# A Two-Helix Binder on a Greasy, Charged Surface

How do you hold a surface that is oily in one place and charged in the next? That is the problem posed by this site on a UpxY family transcription antiterminator from Ignavibacteria bacterium (the sequence may be one domain of it). Aromatic rings and aliphatic side chains invite greasy contact, while the lysines and arginines among them call for acids or hydrogen-bonding partners. The binder is a 70-residue minibinder that meets the site with two helices.

Nothing here has been tested at the bench: the structures and every effect on binding are model predictions.

Target sequence: MKAVDNVHWFVFYTKPRWEKKIHEKLILKGLESYLPLIKTWRQWSDRKKLVEEPLFKSYIFAHVNEKGRLAVLQTEGIVRCVSFNGKIAVVPDHQIEYVKRIVEFKQENLKVVEQIHKGTRVRVISGPLEGMEGYVEYVDEDKWIVFNVEAVNHSIRVKLSKDEVIKILDAESKVESKKFHYKNIL

Starting binder: QSPAARFMERMIRQNRRMLREVRRELREAERQGGGNEERARELREMEEDLEGNLPMMYEMYMLLMQQERQ

Computed backbone of the complex, before any changes:
Amino acid sequence: MKAVDNVHWFVFYTKPRWEKKIHEKLILKGLESYLPLIKTWRQWSDRKKLVEEPLFKSYIFAHVNEKGRLAVLQTEGIVRCVSFNGKIAVVPDHQIEYVKRIVEFKQENLKVVEQIHKGTRVRVISGPLEGMEGYVEYVDEDKWIVFNVEAVNHSIRVKLSKDEVIKILDAESKVESKKFHYKNIL
Amino acid sequence: QSPAARFMERMIRQNRRMLREVRRELREAERQGGGNEERARELREMEEDLEGNLPMMYEMYMLLMQQERQ
């Protein structure tokens, strides 16, 4: 004998800043939910702090049947169930996997930004200067990095986007190895 | 258009619809004045959240469309 109630992913609006609280309430009720979170650096005073924030603010996903959908709606802080063109929105399971991949992509970009600051050693990975190494002199929050290029016996300042460089790890053995490697390439 | 890109498009559209509803309710709460301060504050916070979603949603949509182009 099979249950006739199918389980689907539904999307819900929440009160602002209630996403994590609601997620915990749903878990305690035995209801499967997904709150996609992304780590974001926030500036506090003279230091940065890593915090987790909802990827989609005021939204949460729940994987439930119709009875469970109604139980989610009765949870404090839930505003309504999302609908498209008057029909309750059902998210196919594969699309939840797309959301997860988007979270991973944003997290990889965050890791690159965290690693590059004034004094960071970098290598150019694309464009006409590919393969050159140098140190970051200035990081513009908007779009590009300025650094000196060491390899040509001259100091040259180059504007490059953060996507055009990669951090060279600073372990003393790695730094020695990369310096030696750079000379061998040229 | 891929199913993932179509999903993001629908999410953007729903977020904009909700934002318009929140803004309408906020204007009404502010017009009525006293006794609605907590509701108006909550609506402003929700407006901020929904506005803040849009740049991220557009970025995700564009990335999904790029994957579609090969």

At the start, binder helix 1 lies near target residues Tyr13, Tyr59, Phe84 and Val91, and helix 2 near Pro16, Phe56, Lys57 and Lys106. Each candidate below is compared with the current lead, which changes only when a candidate beats it.

1. What does N53Q do, adding one carbon to a helix 2 side chain? Predicted binding is reduced, so the start remains the lead. Asn53 touches the target's Phe56 and Lys57 and hydrogen-bonds to the Lys57 backbone, and Gln53 keeps all of this. The pose shifts, though, and binder residues Asn15 and Asp49 lose hydrogen bonds to Tyr59 and Ser58. Perhaps the longer side chain fits only by moving its neighbors.

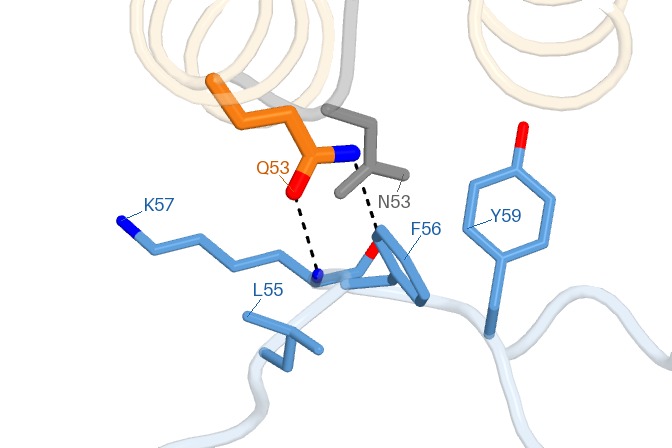
N53Q, with the old side chain in gray, the new one in orange and target residues including Phe56 and Lys57 in blue. Dashes in these pictures mark polar contacts in a single prediction; the text counts only contacts that most of the models share.

2. Can helix 1 take F7Y while helix 2 takes E42H? The pair is predicted to be strongly damaging, and the lead stays. Phe7 sits against Val91 and Gln95, and Glu42 forms a salt bridge with Lys15. The model finds no dependable placement for the variant, so new contacts cannot be read. Tyrosine's added polarity may suit the greasy patch poorly, but the two mutations cannot be separated.

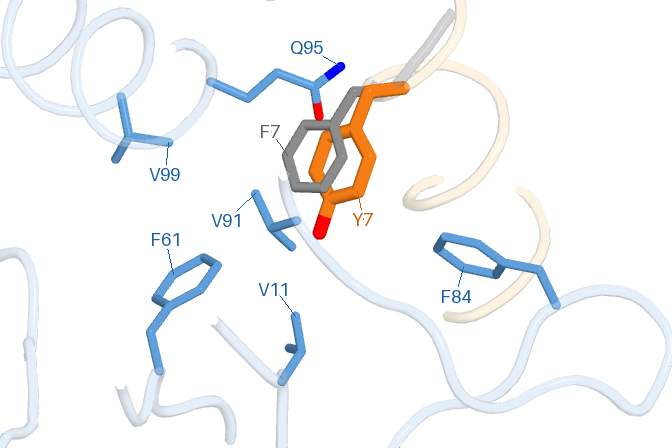
F7Y laid onto the earlier design's pose, near target residues Phe84, Val91 and Gln95.

3. What if a flexible side chain on helix 1 becomes a flat ring, M11F? The modelled interface improves greatly, and M11F becomes the current lead. Met11 touches only Tyr59, whereas Phe11 reaches the target's Val11, Phe56 and Tyr59. The pose shifts: Phe7 gains Phe84 and Pro92, while Gln14 gives up its hydrogen bonds to Tyr13 for one to Tyr59. An aromatic side chain probably suits this ring-rich patch.

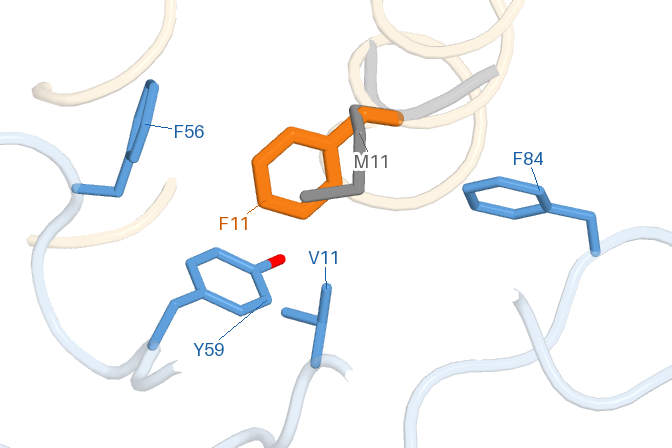
M11F, with the old binder laid onto the new pose, near target residues Val11, Phe56 and Tyr59.

4. How does helix 1 cope with F7G/N15R? Very badly: the modelled interaction becomes far weaker, and the lead is kept. Phe7 now covers Phe84, Val91, Pro92 and Gln95, and Asn15 hydrogen-bonds to Tyr59. No reliable pose emerges for the variant. Glycine has no side chain to cover the greasy residues, a likely part of the problem, though N15R may share the blame.

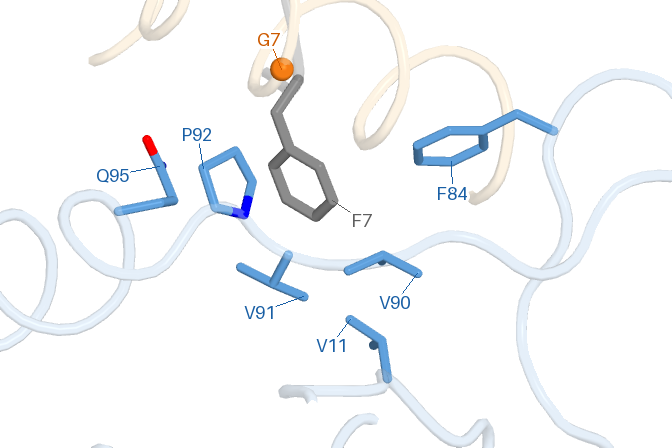
F7G laid onto the earlier design's pose, near target residues Phe84, Val91 and Pro92.

5. Do three modest swaps, A4V/L50I/Y61F, add up to anything? They are predicted to be highly deleterious together, so the lead holds. Val4 actually gains contact with Gln95 and Tyr98, where Ala4 only grazed Gln95. Leu50, however, rests on Tyr13 and Tyr59, and Ile50 merely skims Tyr13. Residue 61 has no steady target contact either way. The lost Leu50 contact may contribute, but the contacts don't fully explain so large a drop.

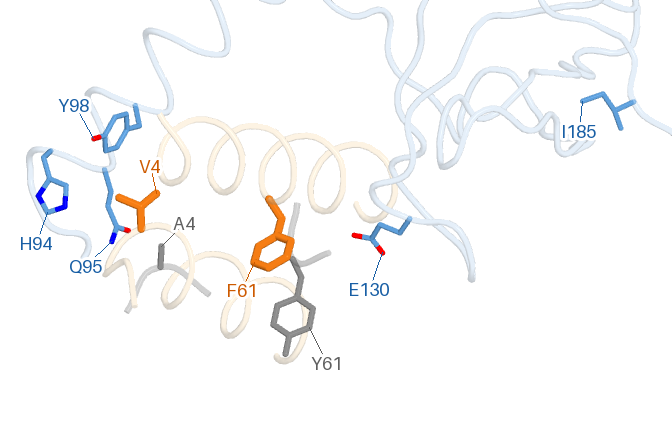
A4V and Y61F, near target residues His94, Gln95 and Tyr98.

6. Can helix 2 turn greasier through D49F/N53I/Q67I? Predicted binding is greatly reduced, and the lead is unchanged. Asp49 pairs with Arg17 and lies along Lys57, despite sitting close to the like-charged Glu19. Asn53 hydrogen-bonds to the Lys57 backbone, and Gln67 just reaches Tyr98. The variant has no trustworthy pose. Losing an acid and a polar group beside Arg17 and Lys57 is a plausible cause.

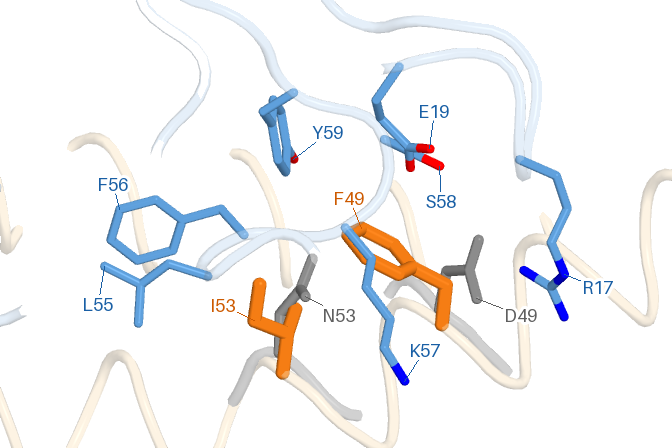
D49F and N53I laid onto the earlier design's pose, near target residues Arg17, Phe56 and Lys57.

7. Would F7L/R10A, two smaller side chains on helix 1, be enough? No, the modelled interface deteriorates severely, and the lead survives. Phe7 spans Phe84, Val91, Pro92 and Gln95, and Arg10 also lies against Phe84. The model cannot place the variant with confidence. Both replacements offer less surface to Phe84, which may matter, but their effects are not isolated.

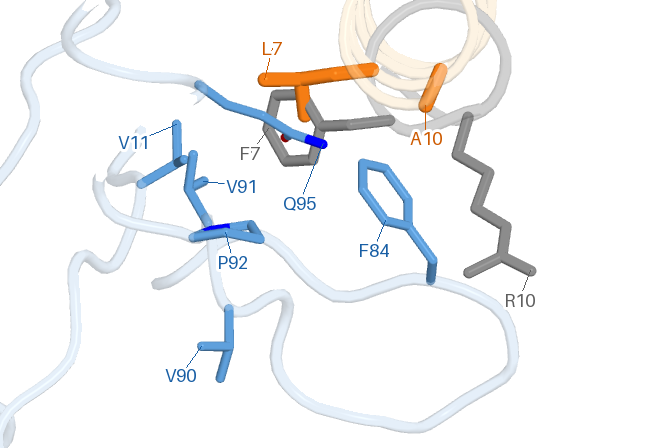
F7L and R10A, near target residues Phe84, Val91 and Gln95.

8. What do A4G on helix 1 and L64T on helix 2 do together? They are predicted to be advantageous, and both join the current lead. Gly4 makes only glancing contact with Pro92, His94 and Gln95. Thr64 gives up Leu64's contact with Tyr98 but hydrogen-bonds to Gln95, and Met57 regains Tyr59. A polar side chain plausibly suits Gln95, though neither mutation can claim the gain alone.

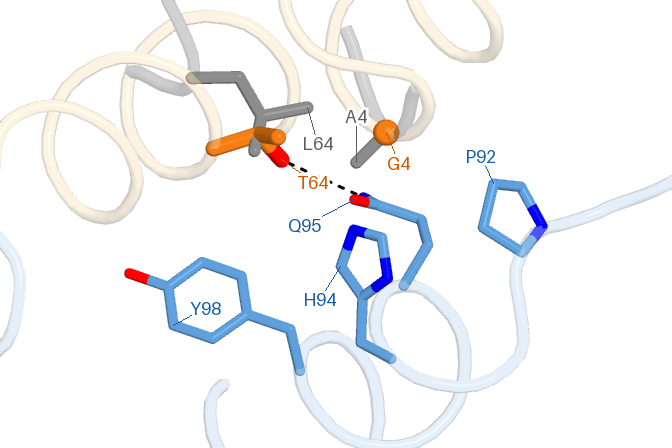
L64T and A4G, near target residues Pro92, Gln95 and Tyr98.

9. Does Q67L, a greasy swap late in helix 2, matter by itself? Predicted binding is essentially unchanged, so the lead stays as it was. Gln67 touches Tyr98, and Leu67 touches both Tyr98 and Ile102. Meanwhile Leu63 loses its contacts with Tyr98, which may cancel the benefit.

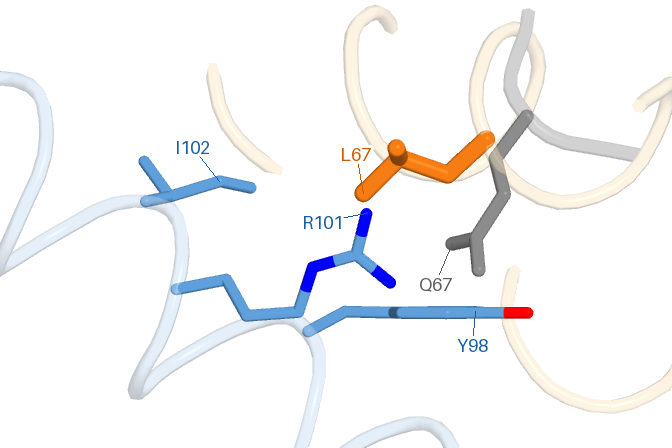
Q67L, near target residues Tyr98, Arg101 and Ile102.

10. How does the lead take R10N/E21W/M57I? The modelled interaction gets weaker, and none of the three is kept. Asn10 still touches Phe84, while Trp21 loses Glu21's slight contact with Arg80. Met57 spans Phe56 and Tyr59, but Ile57 holds only Phe56. The pose also shifts, and Phe11 leaves the target's Val11 and Phe56 for Phe84. Isoleucine's shorter reach may be one cause among several.

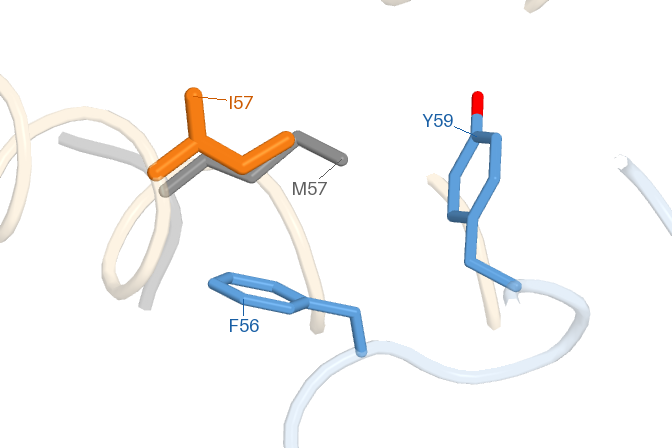
M57I, near target residues Phe56 and Tyr59.

11. Can F7G be accommodated alongside E59D/T64N? The trio is predicted to be profoundly damaging, and the lead remains. Phe7 touches the target's Val11, Phe84, Val91 and Pro92, Glu59 pairs with Lys106, and Thr64 hydrogen-bonds to Gln95. The variant yields no dependable pose. Removing the ring at position 7 is again a likely contributor, not an isolated cause.

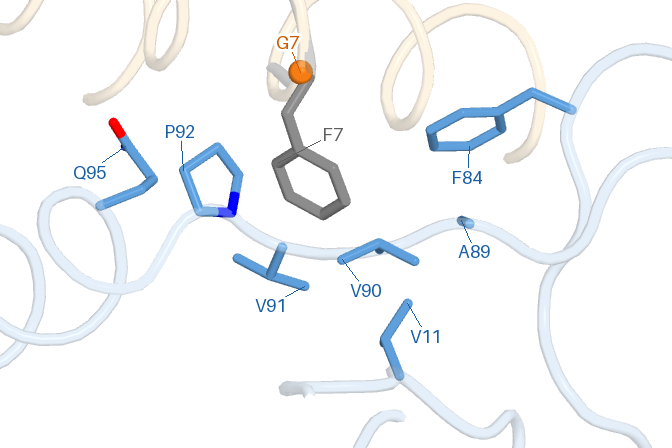
F7G laid onto the earlier design's pose, near target residues Val11, Phe84 and Val91.

12. What about R13V/N15H/M62Y? This combination is predicted to be neutral, and the lead is not replaced. Residues 13 and 62 have little or no target contact before or after. His15 keeps Asn15's hydrogen bond to Tyr59 and adds contact with its ring. Elsewhere, Phe11 trades Phe56 for Phe84. Small gains and losses may balance here.

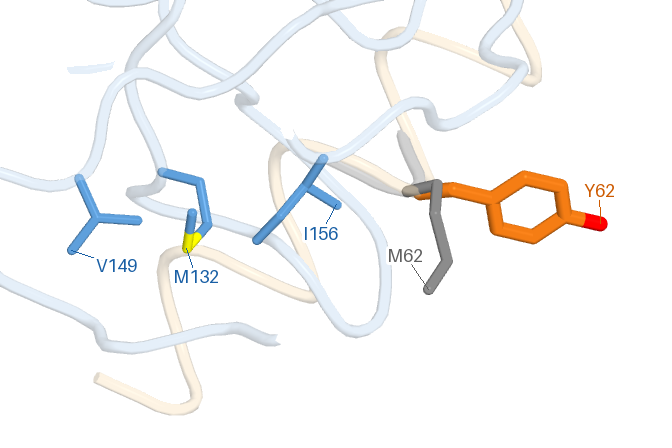
M62Y, near target residues Met132, Val149 and Ile156.

13. Does M18Q/E59K, which includes a reversed charge, upset the interface? It is predicted to be tolerated, with no real change, and the lead stands. Gln18 keeps Met18's contact with Tyr13 and adds a hydrogen bond to Arg80. Lys59 loses Glu59's salt bridge with Lys106, as expected for two like charges, and touches Leu110 instead. The pose shifts, so gains may offset losses.

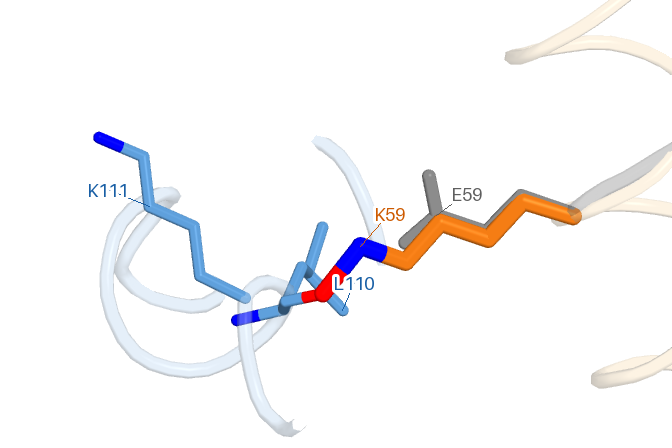
E59K, with the old binder laid onto the new pose, near target residues Leu110 and Lys111.

14. What follows from M18E/L50T/M57Y? Predicted binding is sharply reduced, and the lead carries on. Glu18 gains a salt bridge with Arg80 but loses Tyr13, and Thr50 also lets go of Tyr13. Tyr57 keeps Phe56 but not Tyr59. The new charge pairing apparently cannot repay the lost greasy contact, though the mutations act together.

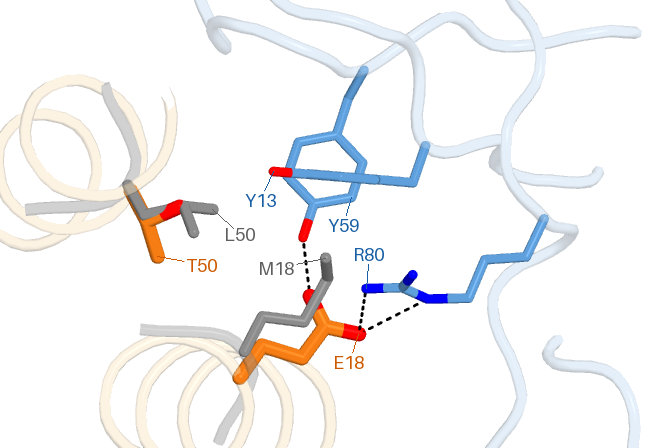
M18E and L50T, near target residues Tyr13, Tyr59 and Arg80.

15. Can Q14A/M60V trim both helices while Q67L returns? The modelled interface improves, and all three mutations enter the current lead. Ala14 still touches Phe84, and its backbone hydrogen-bonds to Tyr13. Val60 keeps Phe56 and Ile102 but drops Tyr98 and Val99, while Leu67 covers Tyr98 and Ile102. Smaller side chains may let the helices settle better. Q67L alone had changed little, so the gain probably depends on the others or the combination.

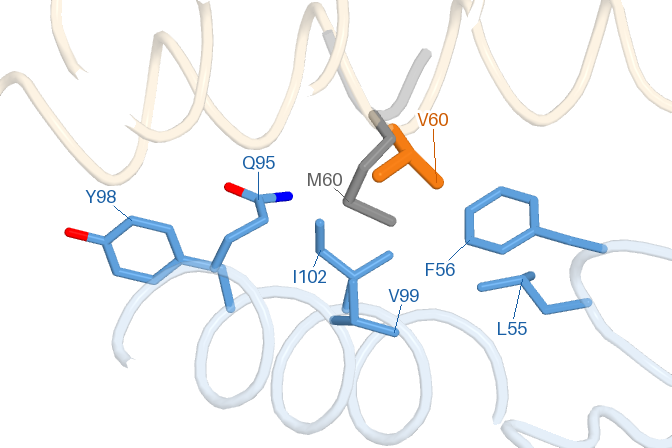
M60V, near target residues Phe56, Tyr98 and Ile102.

16. What does V60R do at that newly changed position? It is predicted to be severely deleterious, so Val60 stays. Val60 touches Phe56 and Ile102, and Arg60 keeps only Ile102. Phe7, Met56 and Leu63 also lose contacts, with Val90, Lys106 and Ile102 respectively. A charged side chain is probably a poor match for this greasy spot.

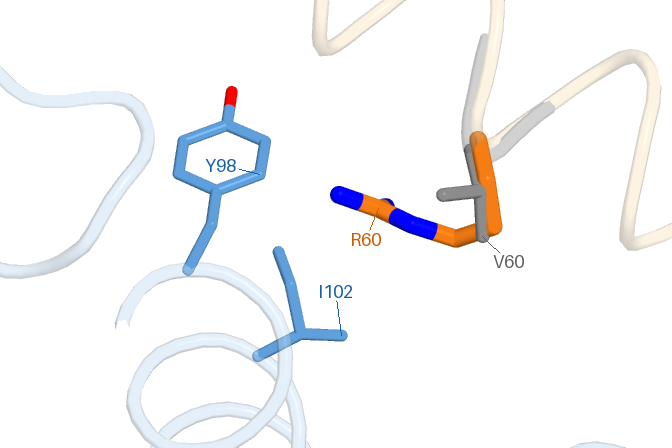
V60R, with the old binder laid onto the new pose, near target residues Tyr98 and Ile102.

17. How does the lead respond to F11N/E45A/D49L? The modelled interaction weakens drastically, and the lead is retained. Phe11 spans the target's Val11, Phe56 and Tyr59, Glu45 touches Pro16, and Asp49 pairs with Arg17 and hydrogen-bonds to Ser58. The variant has no convincing pose. It gives up both a ring on a greasy patch and an acid beside Arg17, and either loss could hurt.

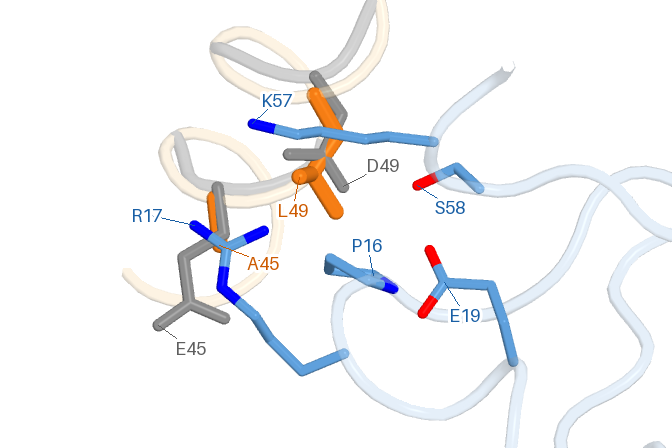
D49L and E45A laid onto the earlier design's pose, near target residues Pro16, Arg17 and Lys57.

18. Can aliphatic side chains replace both rings in F7L/F11M? Together they are predicted to be very damaging, and the lead is kept. Leu7 holds Val91 and Gln95 but loses Phe84, Val90 and Pro92. Met11 keeps Phe56 and Tyr59 and gains Phe61, but loses the target's Val11. The narrower cover at position 7 may explain part of the drop.

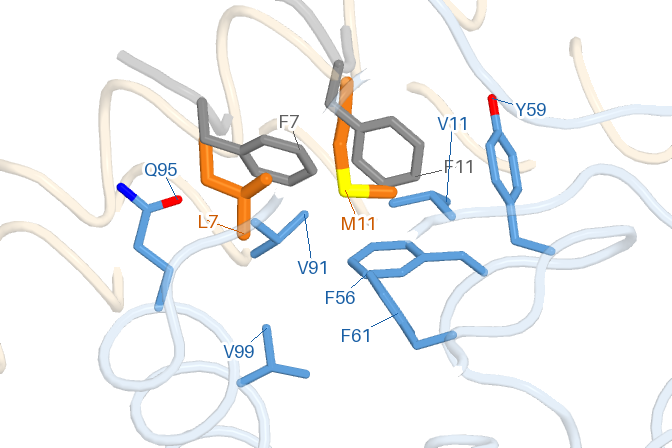
F7L and F11M, near target residues Phe56, Tyr59 and Val91.

The final design is therefore the lead set by candidate 15. It carries A4G/M11F/Q14A/M60V/L64T/Q67L and is predicted to bind far better than the start.

Final binder: QSPGARFMERFIRANRRMLREVRRELREAERQGGGNEERARELREMEEDLEGNLPMMYEVYMLTMQLERQ

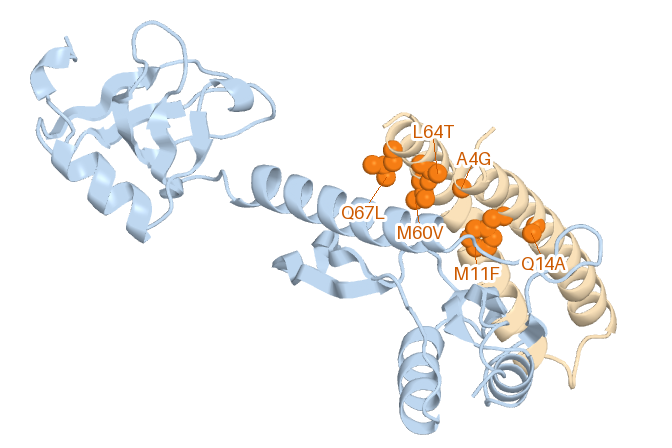
The whole final complex, with the target in pale blue, the binder in pale orange and the side chains that differ from the start as orange spheres.

What does this target want from a binder? The predictions favor aromatic rings at binder positions 7 and 11, where helix 1 meets Val11, Phe56, Tyr59, Phe84 and Val91. The case for Phe11 is the cleaner one, since M11F was tried alone. Every replacement of Phe7 did badly, but always with a companion mutation.

On helix 2, position 60 favors a compact greasy side chain, and V60R alone argues against charge there. Asn53 seems to depend on fit as well as hydrogen bonding, because even glutamine costs predicted binding. Met57 bridges Phe56 and Tyr59, and both replacements, tested in groups, lost Tyr59. Leucine at 67 is acceptable, and threonine at 64 can hydrogen-bond to Gln95.

For charge, an acid at position 49 suits Arg17 and Lys57, and its greasy replacements appeared only in failed groups. Not every salt bridge looks essential: E59K was tolerated alongside M18Q. The predictions therefore advise against stripping rings from helix 1, putting charge at position 60, or trading greasy contact with Tyr13 for a new salt bridge.